Mutating a minibinder against a bacterial NUDIX hydrolase

The target is a bacterial NUDIX hydrolase, or possibly one domain of it, with this sequence: MTHWSERFRAIVSVYLILLNDQGDVLLLRRSNTGYKDGELGLPAGHVDGEEELMQAMQREAQEEVGIDLDPADLSLAHVMHRYCGDHERLDFFFTARKWSGEPSNCERDKCSELIWAPMDQLPEDVIDYYRQAFEKIREGEVYSAFDWADKIR

The binder is a 70-residue minibinder that starts as: HSREERAQRILYAIMDLVSDRQRFGRRAERREEQGEDGEDEEAYERQLDFFERALRQLLDQLARVQAQSQ

In silico complex, binder last:
Amino acid sequence: MTHWSERFRAIVSVYLILLNDQGDVLLLRRSNTGYKDGELGLPAGHVDGEEELMQAMQREAQEEVGIDLDPADLSLAHVMHRYCGDHERLDFFFTARKWSGEPSNCERDKCSELIWAPMDQLPEDVIDYYRQAFEKIREGEVYSAFDWADKIR
Amino acid sequence: HSREERAQRILYAIMDLVSDRQRFGRRAERREEQGEDGEDEEAYERQLDFFERALRQLLDQLARVQAQSQ
């Protein structure tokens, strides 16, 4: 059996980069989650078993911001391999420019506001690995690693 | 194919492989909850090792393709 330190058992999550006609991205301010509260993030969540990543993205978009996404309108833009100390993550970022419904706050116990912000001028309080993902996507890169320098400490 | 097309193909292959791994893990969890045992555990670990190696290879391949276009 492979030693635990060599096992790759990443937690998989999907993240929505929803872009309007002005090129602004939809951000959600975290509240009462116990993690990075007060900072800005994206509609996101873990992938359930037996669910494809695009299906998970559709589900999270509906649950968190109340919109319907056609799979044909989702594009996989980036995968981030993130080191988190005691585990690894694969973060899949999807872009969408078309949807049905108006984004609204569907999880008021975990989200205090929705804001639209220019993707090339993000607010200072956007979560750091989201900021890296946006920067890399703007540079035309589809892959990045995050926080791996901490592993060698 | 262009660098961008190759990178996008690898990116989507990573997504597909991750989807397969997630489905496999959930089915194994349901079997364990239902009391299935023994030999399934060894097969389960071998399949997880396969997914993990394949994922690391694809991630490395994607990183290399991305760097080659520079």
């Amino acid at each position: 059996m492979t030693h635990w330190s060599e096992r790759f058992r990443a937690i998989v999550s999907v993240y929505l980069i929803l872009l309007n006609d002005q090129g602004d991205v939809l951000l959600l301010r975290r509240s009462n989650t116990g993690y990075k509260d007060g900072e800005l993030g994206l509609p996101a969540g873990h992938v359930d078993g037996e669910e494809e990543l695009m299906q998970a993205m559709q589900r999270e978009a509906q649950e968190e911001v109340g919109i319907d996404l056609d799979p044909a309108d989702l594009s996989l833009a980036h995968v981030m391999h993130r080191y988190c100390g005691d585990h690894e993550r694969l973060d899949f970022f999807f872009t969408a420019r078309k949807w049905s419904g108006e984004p609204s706050n569907c999880e008021r116990d975990k989200c205090s506001e929705l804001i639209w912000a220019p993707m090339d001028q993000l607010p200072e309080d956007v979560i750091d690995y989201y900021r890296q993902a946006f920067e890399k996507i703007r540079e035309g890169e589809v892959y990045s690693a995050f926080d791996w320098a901490d592993k060698i400490r | 194919h262009s660098r961008e097309e190759r990178a996008q193909r690898i990116l989507y292959a990573i997504m597909d492989l991750v989807s397969d791994r997630q489905r496999f893990g959930r089915r194994a969890e349901r079997r364990e909850e239902q009391g299935e045992d023994g030999e399934d555990e060894e097969a389960y670990e071998r399949q997880l090792d396969f997914f993990e190696r394949a994922l690391r290879q694809l991630l490395d391949q994607l990183a290399r393709v991305q760097a080659q276009s520079q």

The target's site centres on largely hydrophobic strands bearing Val12, Leu76, Val79, Leu90, Phe92, Phe94 and Tyr143, with Leu53 and Met54 on a helix. Target loops add Arg7, Phe8, Val142 and an acidic stretch containing Asp48, Glu50 and Glu52. The binder meets this surface with two helices.

All structures and outcomes here come from computation, not experiment. Each variant mutates the binder and is compared with the running best from which it is made.

Problem: Can you tell me whether Arg23→Asn with Leu62→Val improves or worsens predicted binding?

Solution: It worsens it greatly. Binder Arg23, on the first helix, lies against target Glu50, and binder Leu62, on the second, against target Val142 and Tyr143. The variant cannot be placed reliably, and neither mutation can be blamed alone.

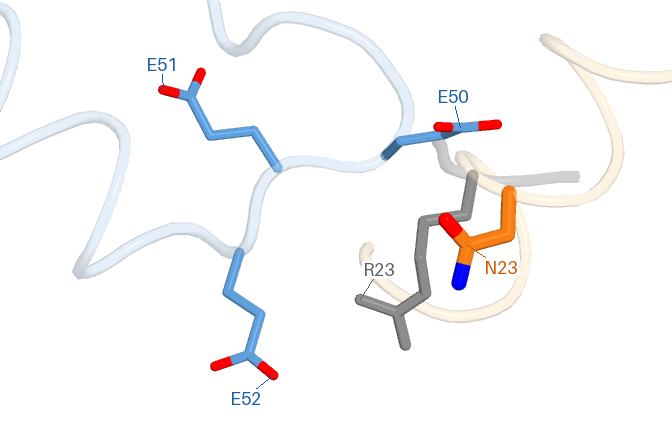
Arg23→Asn overlaid on the earlier pose near target Glu50 and Glu52, with the old side chain gray, the new one orange and target residues blue. Each close-up shows one of several predicted models, with close polar atoms joined by dashes; a bond that most other predictions lack is treated as absent in the text.

Problem: Is predicted binding diminished in the variant with Tyr12→Leu and Met15→Leu?

Solution: Yes, severely. On the binder's first helix, Tyr12 hydrogen-bonds to the backbone of target Leu76, while Met15 nestles among target Leu53, Met54, Leu76 and Phe94. The two leucines yield no dependable complex, suggesting that hydrophobicity alone is insufficient here.

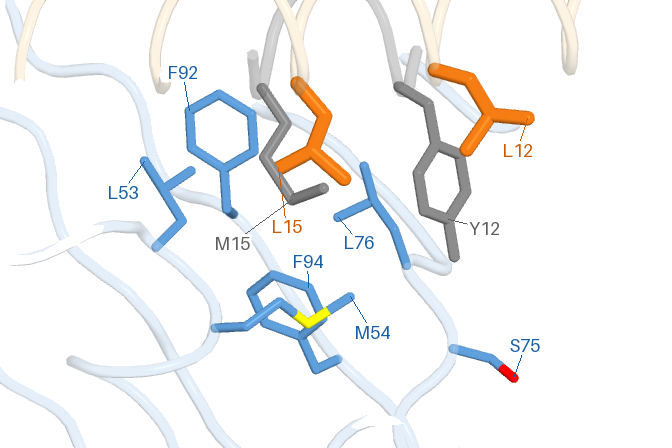
Tyr12→Leu and Met15→Leu beside target Leu53, Met54, Leu76 and Phe94.

Problem: Does Arg26→Lys with Glu45→Asn leave the predicted affinity intact?

Solution: No, it actually increases, and both mutations are carried forward. Binder Lys26 keeps the arginine's contact with target Gly49 and adds target Glu50, whose charge suits it. On the second helix, Asn45 replaces salt bridges to target Arg7 and Arg9 with a hydrogen bond to that Arg7. Either mutation could be responsible.

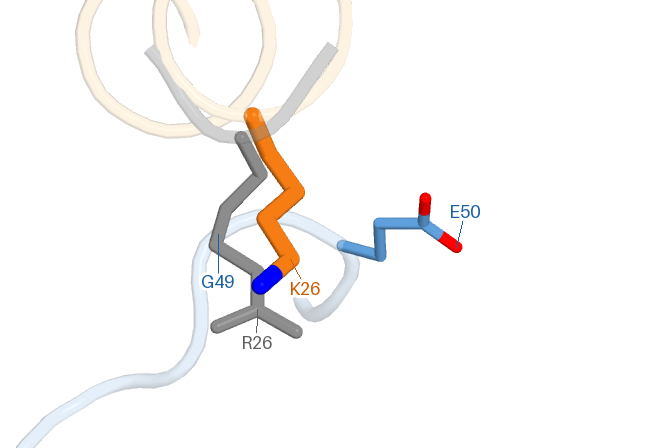
Arg26→Lys beside target Gly49 and Glu50.

Problem: Does Met15→Phe improve or worsen modelled binding?

Solution: It worsens it. The ring touches target Leu53, Leu76, Phe92 and Phe94, just as methionine does, but binder Tyr12 loses its hydrogen bond and binder Leu48 leaves target Arg7. A rigid ring may shift the binder where flexible methionine adapts.

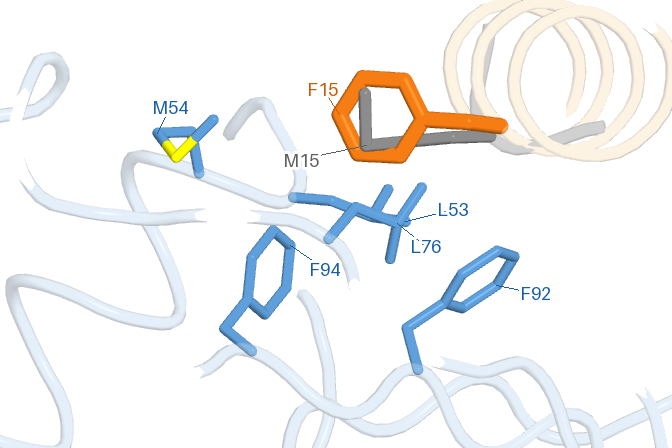
Met15→Phe among target Leu53, Leu76, Phe92 and Phe94.

Problem: Is computed binding diminished by Arg23→Lys with Leu48→Lys?

Solution: Yes, sharply, and no convincing complex emerges. In the running best, binder Arg23 forms a salt bridge with target Glu52, and binder Leu48 rests against target Arg7. A lysine beside that arginine could be repelled, though the pair does not isolate this.

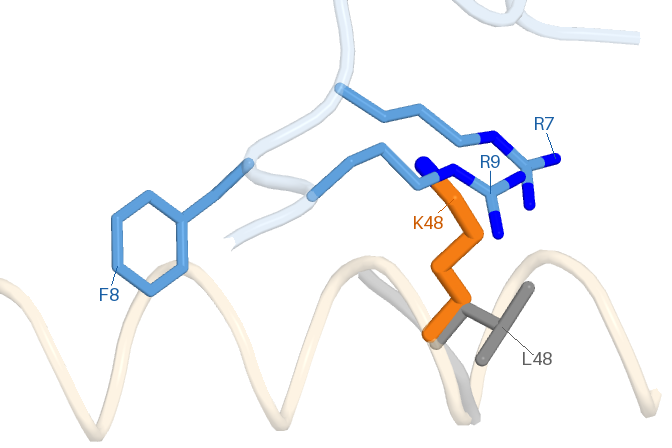
Leu48→Lys overlaid on the earlier pose near target Arg7, Phe8 and Arg9.

Problem: Does Arg23→Ala leave the predicted affinity intact?

Solution: No, it rises, and this becomes the running best. Alanine gives up the salt bridge to target Glu52 and only grazes target Gly49. However, binder Ser19 gains a hydrogen bond to the backbone of target Leu53, and binder Lys26 a salt bridge to target Asp48. Removing a long side chain may let its neighbours settle against the loop.

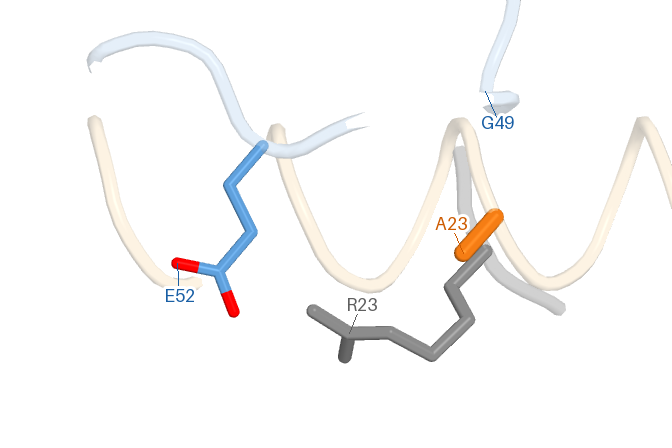
Arg23→Ala beside target Gly49 and Glu52.

Problem: Can you tell me whether Ile14→Leu with Gln22→Glu improves or worsens predicted binding?

Solution: It worsens it. Binder Leu14 keeps target Phe92 and adds target Val79. Binder Gln22 donates a hydrogen bond to the backbone of target Val47, a bond that glutamate loses, and the bridge from binder Lys26 goes too. Negative charge may be unwelcome beside the acidic loop.

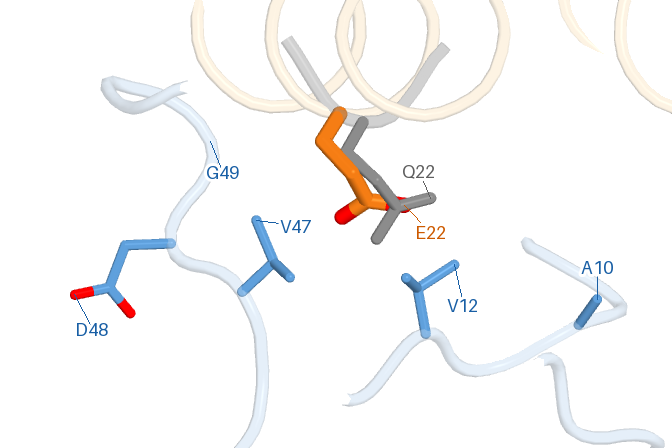
Gln22→Glu near target Val12, Val47, Asp48 and Gly49.

Problem: Is modelled binding diminished in the variant with Arg21→Phe and Ala23→Asp?

Solution: Yes, it is diminished. Both positions make firmer contacts than before, binder Phe21 with target Phe8 and binder Asp23 with the backbone of target Glu50. Yet the binder's Ser19 hydrogen bond and Lys26 salt bridge vanish, which may outweigh those gains.

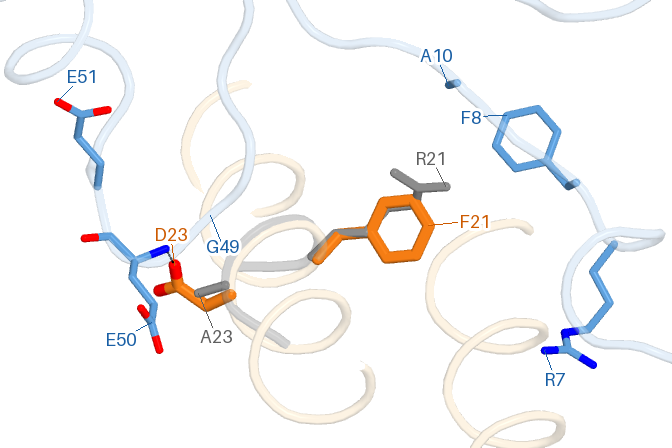
Arg21→Phe and Ala23→Asp near target Phe8, Ala10, Gly49 and Glu50.

Problem: Does Ala7→Met with Val18→Tyr leave the computed affinity intact?

Solution: No, it drops steeply. Binder position 7 only brushes the target either way. Binder Val18 sits against target Val12 and Phe92, whereas tyrosine trades the latter for target Leu53, and binder Met15, Ser19 and Gln22 lose contacts. The ring may be too bulky.

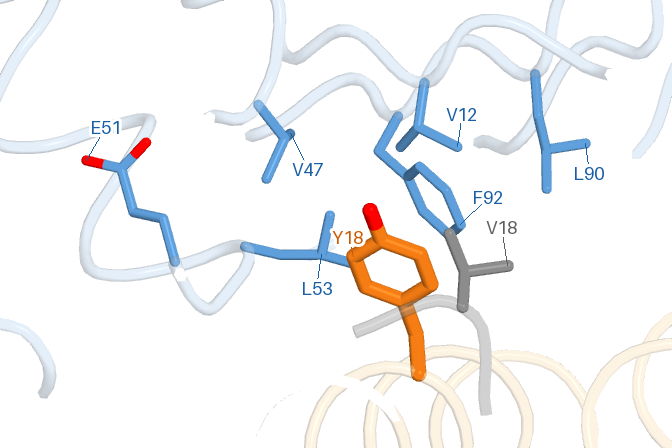
Val18→Tyr among target Val12, Leu53 and Phe92.

Problem: Does Met15→Val with Asp49→Tyr improve or worsen predicted binding?

Solution: It worsens it greatly, leaving no trustworthy placement. Binder Asp49 has no stable target contact, so suspicion falls on the short, branched valine, which may not span methionine's hydrophobic patch. The tyrosine could also contribute.

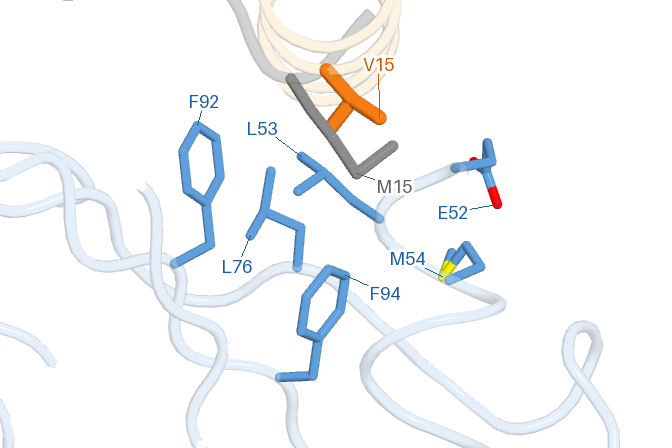
Met15→Val among target Leu53, Met54, Leu76, Phe92 and Phe94.

Problem: Is predicted binding diminished in the Tyr12→Val variant?

Solution: Yes, severely. Valine loses both the packing and the backbone hydrogen bond to target Leu76, and the polar links from binder Ser19 and Lys26 also break. Tyrosine's reach and hydroxyl probably help anchor the first helix.

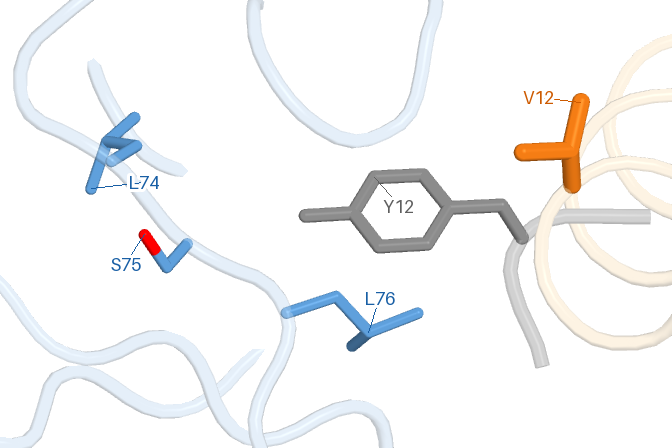
Tyr12→Val beside target Ser75 and Leu76.

Problem: Does Arg30→Met with Asp49→Glu leave the modelled affinity intact?

Solution: No, it falls a long way. Neutral methionine cannot keep binder Arg30's salt bridge to target Glu50, and binder Ser19 and Lys26 lose their polar links. Binder position 49 stays unengaged, so the missing positive charge is the likelier cause.

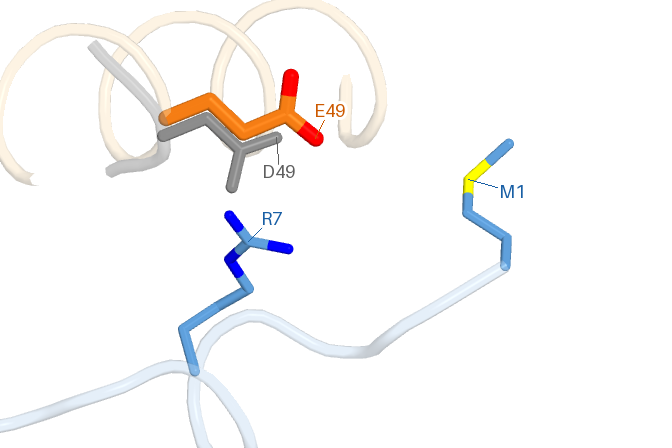
Asp49→Glu near target Met1 and Arg7.

Problem: Can you tell me whether Gln8→Ala with Leu48→Met improves or worsens computed binding?

Solution: It worsens it greatly, and the variant has no reliable position. Binder Gln8 hydrogen-bonds to the backbone of target Leu76, which alanine's side chain cannot do. Binder Leu48 now lacks a lasting contact, so that bond may be the more important loss.

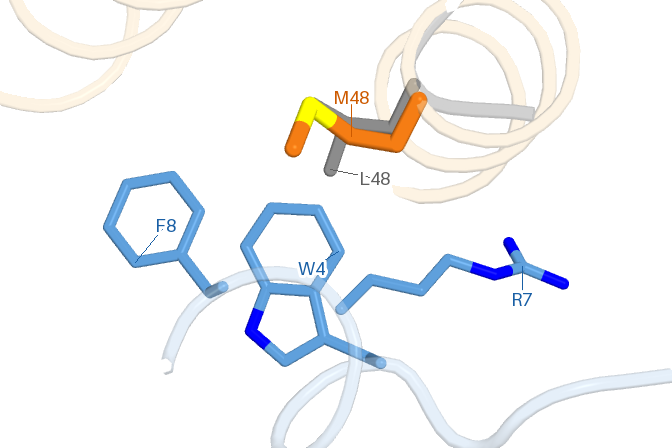
Leu48→Met overlaid on the earlier pose near target Trp4, Arg7 and Phe8.

Problem: Is predicted binding diminished by Val18→Ser with Leu62→Met?

Solution: Yes, drastically, with no credible complex to inspect. Serine would put a polar group against target Val12 and Phe92, while methionine would alter the fit against target Val142 and Tyr143. Either could be costly.

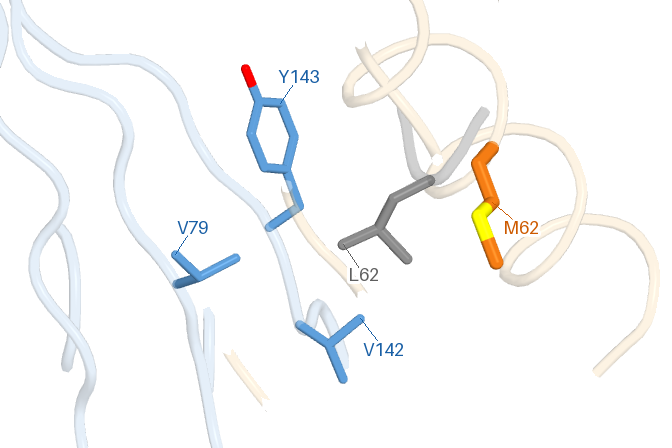
Leu62→Met overlaid on the earlier pose near target Val79, Val142 and Tyr143.

Problem: Does Leu62→Phe leave the expected affinity intact?

Solution: No, it plunges, and this mutation alone leaves the binder's placement uncertain. Since valine and methionine also appear here in much poorer variants, target Val142 and Tyr143 may need leucine's particular shape.

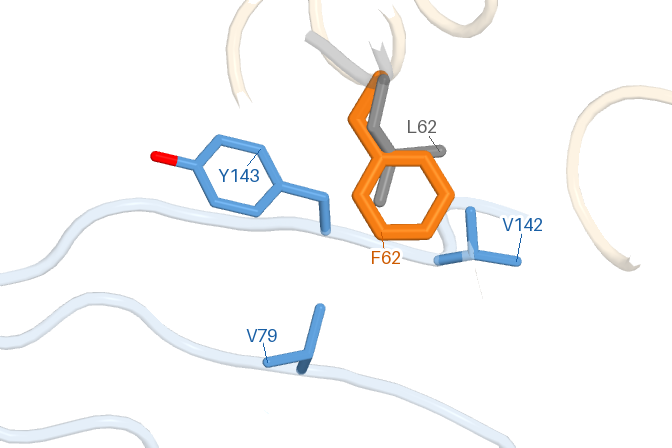
Leu62→Phe beside target Val79, Val142 and Tyr143.

Problem: Does Leu55→Arg with Gln66→Ser improve or worsen predicted binding?

Solution: It worsens it greatly, with no dependable arrangement. On the second helix, arginine would bring charge against hydrophobic target Leu90. Serine is probably too short for glutamine's hydrogen bonds to target Glu141 and the backbone of target Val142 and Tyr143. The two effects cannot be separated.

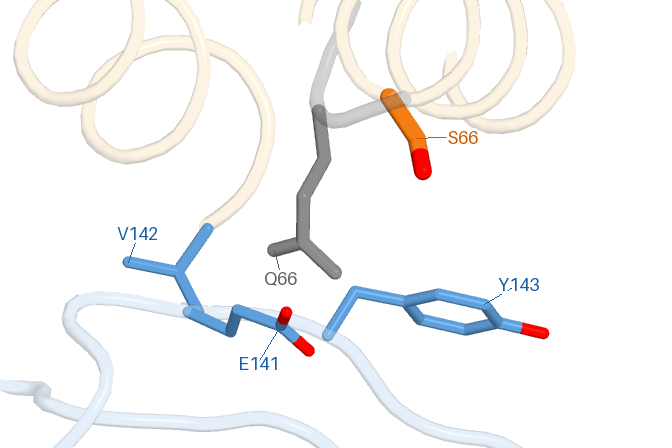
Gln66→Ser overlaid on the earlier pose near target Glu141, Val142 and Tyr143.

Problem: Is modelled binding diminished in the variant with Val18→Phe and Gln22→Met?

Solution: Yes, heavily. Like tyrosine, binder Phe18 exchanges target Phe92 for target Leu53. Binder Met22 reaches target Trp4 and Gly49 but forfeits the hydrogen bond to target Val47. Binder Glu29 also ends up near the like-charged target Glu50, suggesting an unfavourable shift of the helix.

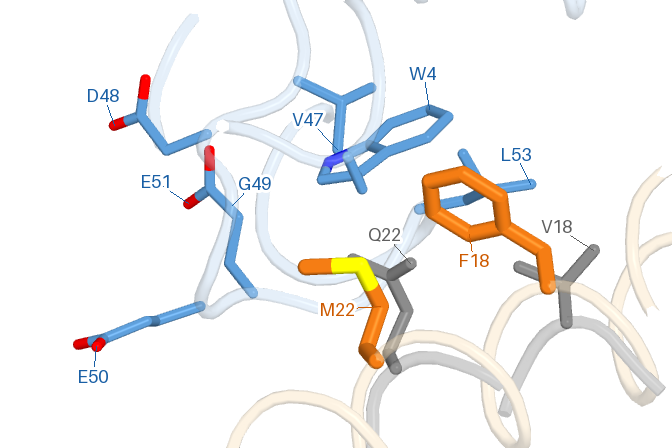
Val18→Phe and Gln22→Met near target Trp4, Val47, Gly49 and Leu53, with the old binder overlaid on the new pose.

Problem: Does Ser19→Asn with Gly25→Phe leave the predicted affinity intact?

Solution: No, it increases, and both mutations join the running best. Binder Asn19 keeps the backbone hydrogen bond to target Leu53 and also reaches target Glu52. Binder Val18 adds target Leu53 and binder Arg21 bonds to the backbone of target Ala10, although binder Met15 leaves target Phe92. Binder Phe25 has no consistent target contact, but replacing glycine could steady the helix, so the credit remains undivided.

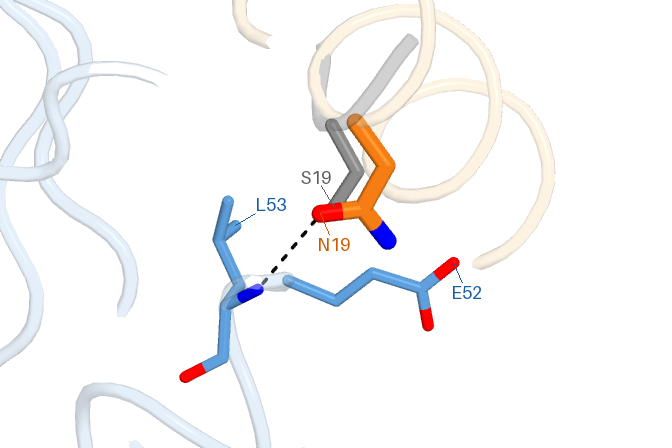
Ser19→Asn beside target Glu52 and Leu53.

Problem: Can you tell me whether Arg31→Ala improves or worsens predicted binding?

Solution: Neither; it looks neutral and is not kept. Neither side chain engages the target from this first-helix position, and a new contact between binder Met15 and target Met54 brings no evident benefit.

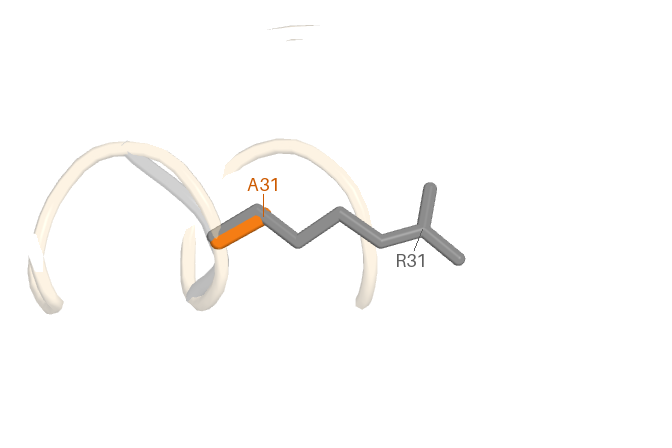
Arg31→Ala, with no target residue close enough to draw.

The best design overall carries Ser19→Asn, Arg23→Ala, Gly25→Phe, Arg26→Lys and Glu45→Asn. Its interface is modelled with confidence, and it is predicted to bind far better than the start. Its sequence is: HSREERAQRILYAIMDLVNDRQAFFKRAERREEQGEDGEDEEAYNRQLDFFERALRQLLDQLARVQAQSQ

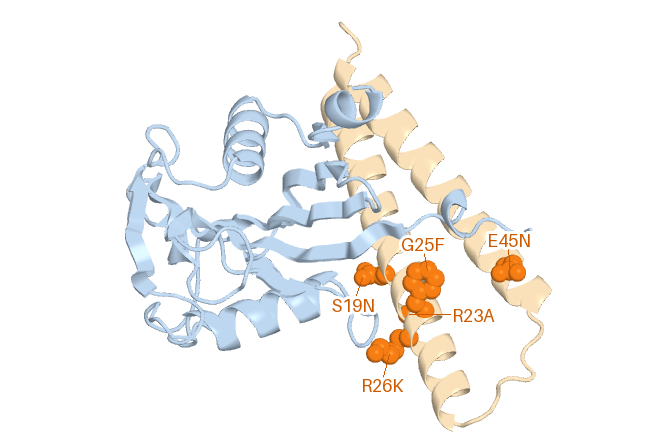
The whole final complex, with the target pale blue, the binder pale orange and side chains that differ from the start as orange spheres.

The predictions favour a closely fitted hydrophobic centre on the binder: flexible Met15, compact Val18 and Leu62, supported by Leu11, Ile14, Leu55 and Leu59. Around it they favour binder side chains that hydrogen-bond to the target's backbone, namely Tyr12, Asn19, Gln22, Gln66 and perhaps Gln8. Facing the acidic loop, they favour positive binder residues at 26 and 30 and a small alanine at 23.

They disfavour aromatic rings at binder positions 15, 18 and 62, acids at 22 and 23, and shortening the side chains that reach the target's backbone. The evidence is clearest at positions 12, 15, 23 and 62, each mutated alone, while the rest is inferred from paired mutations or modelled contacts.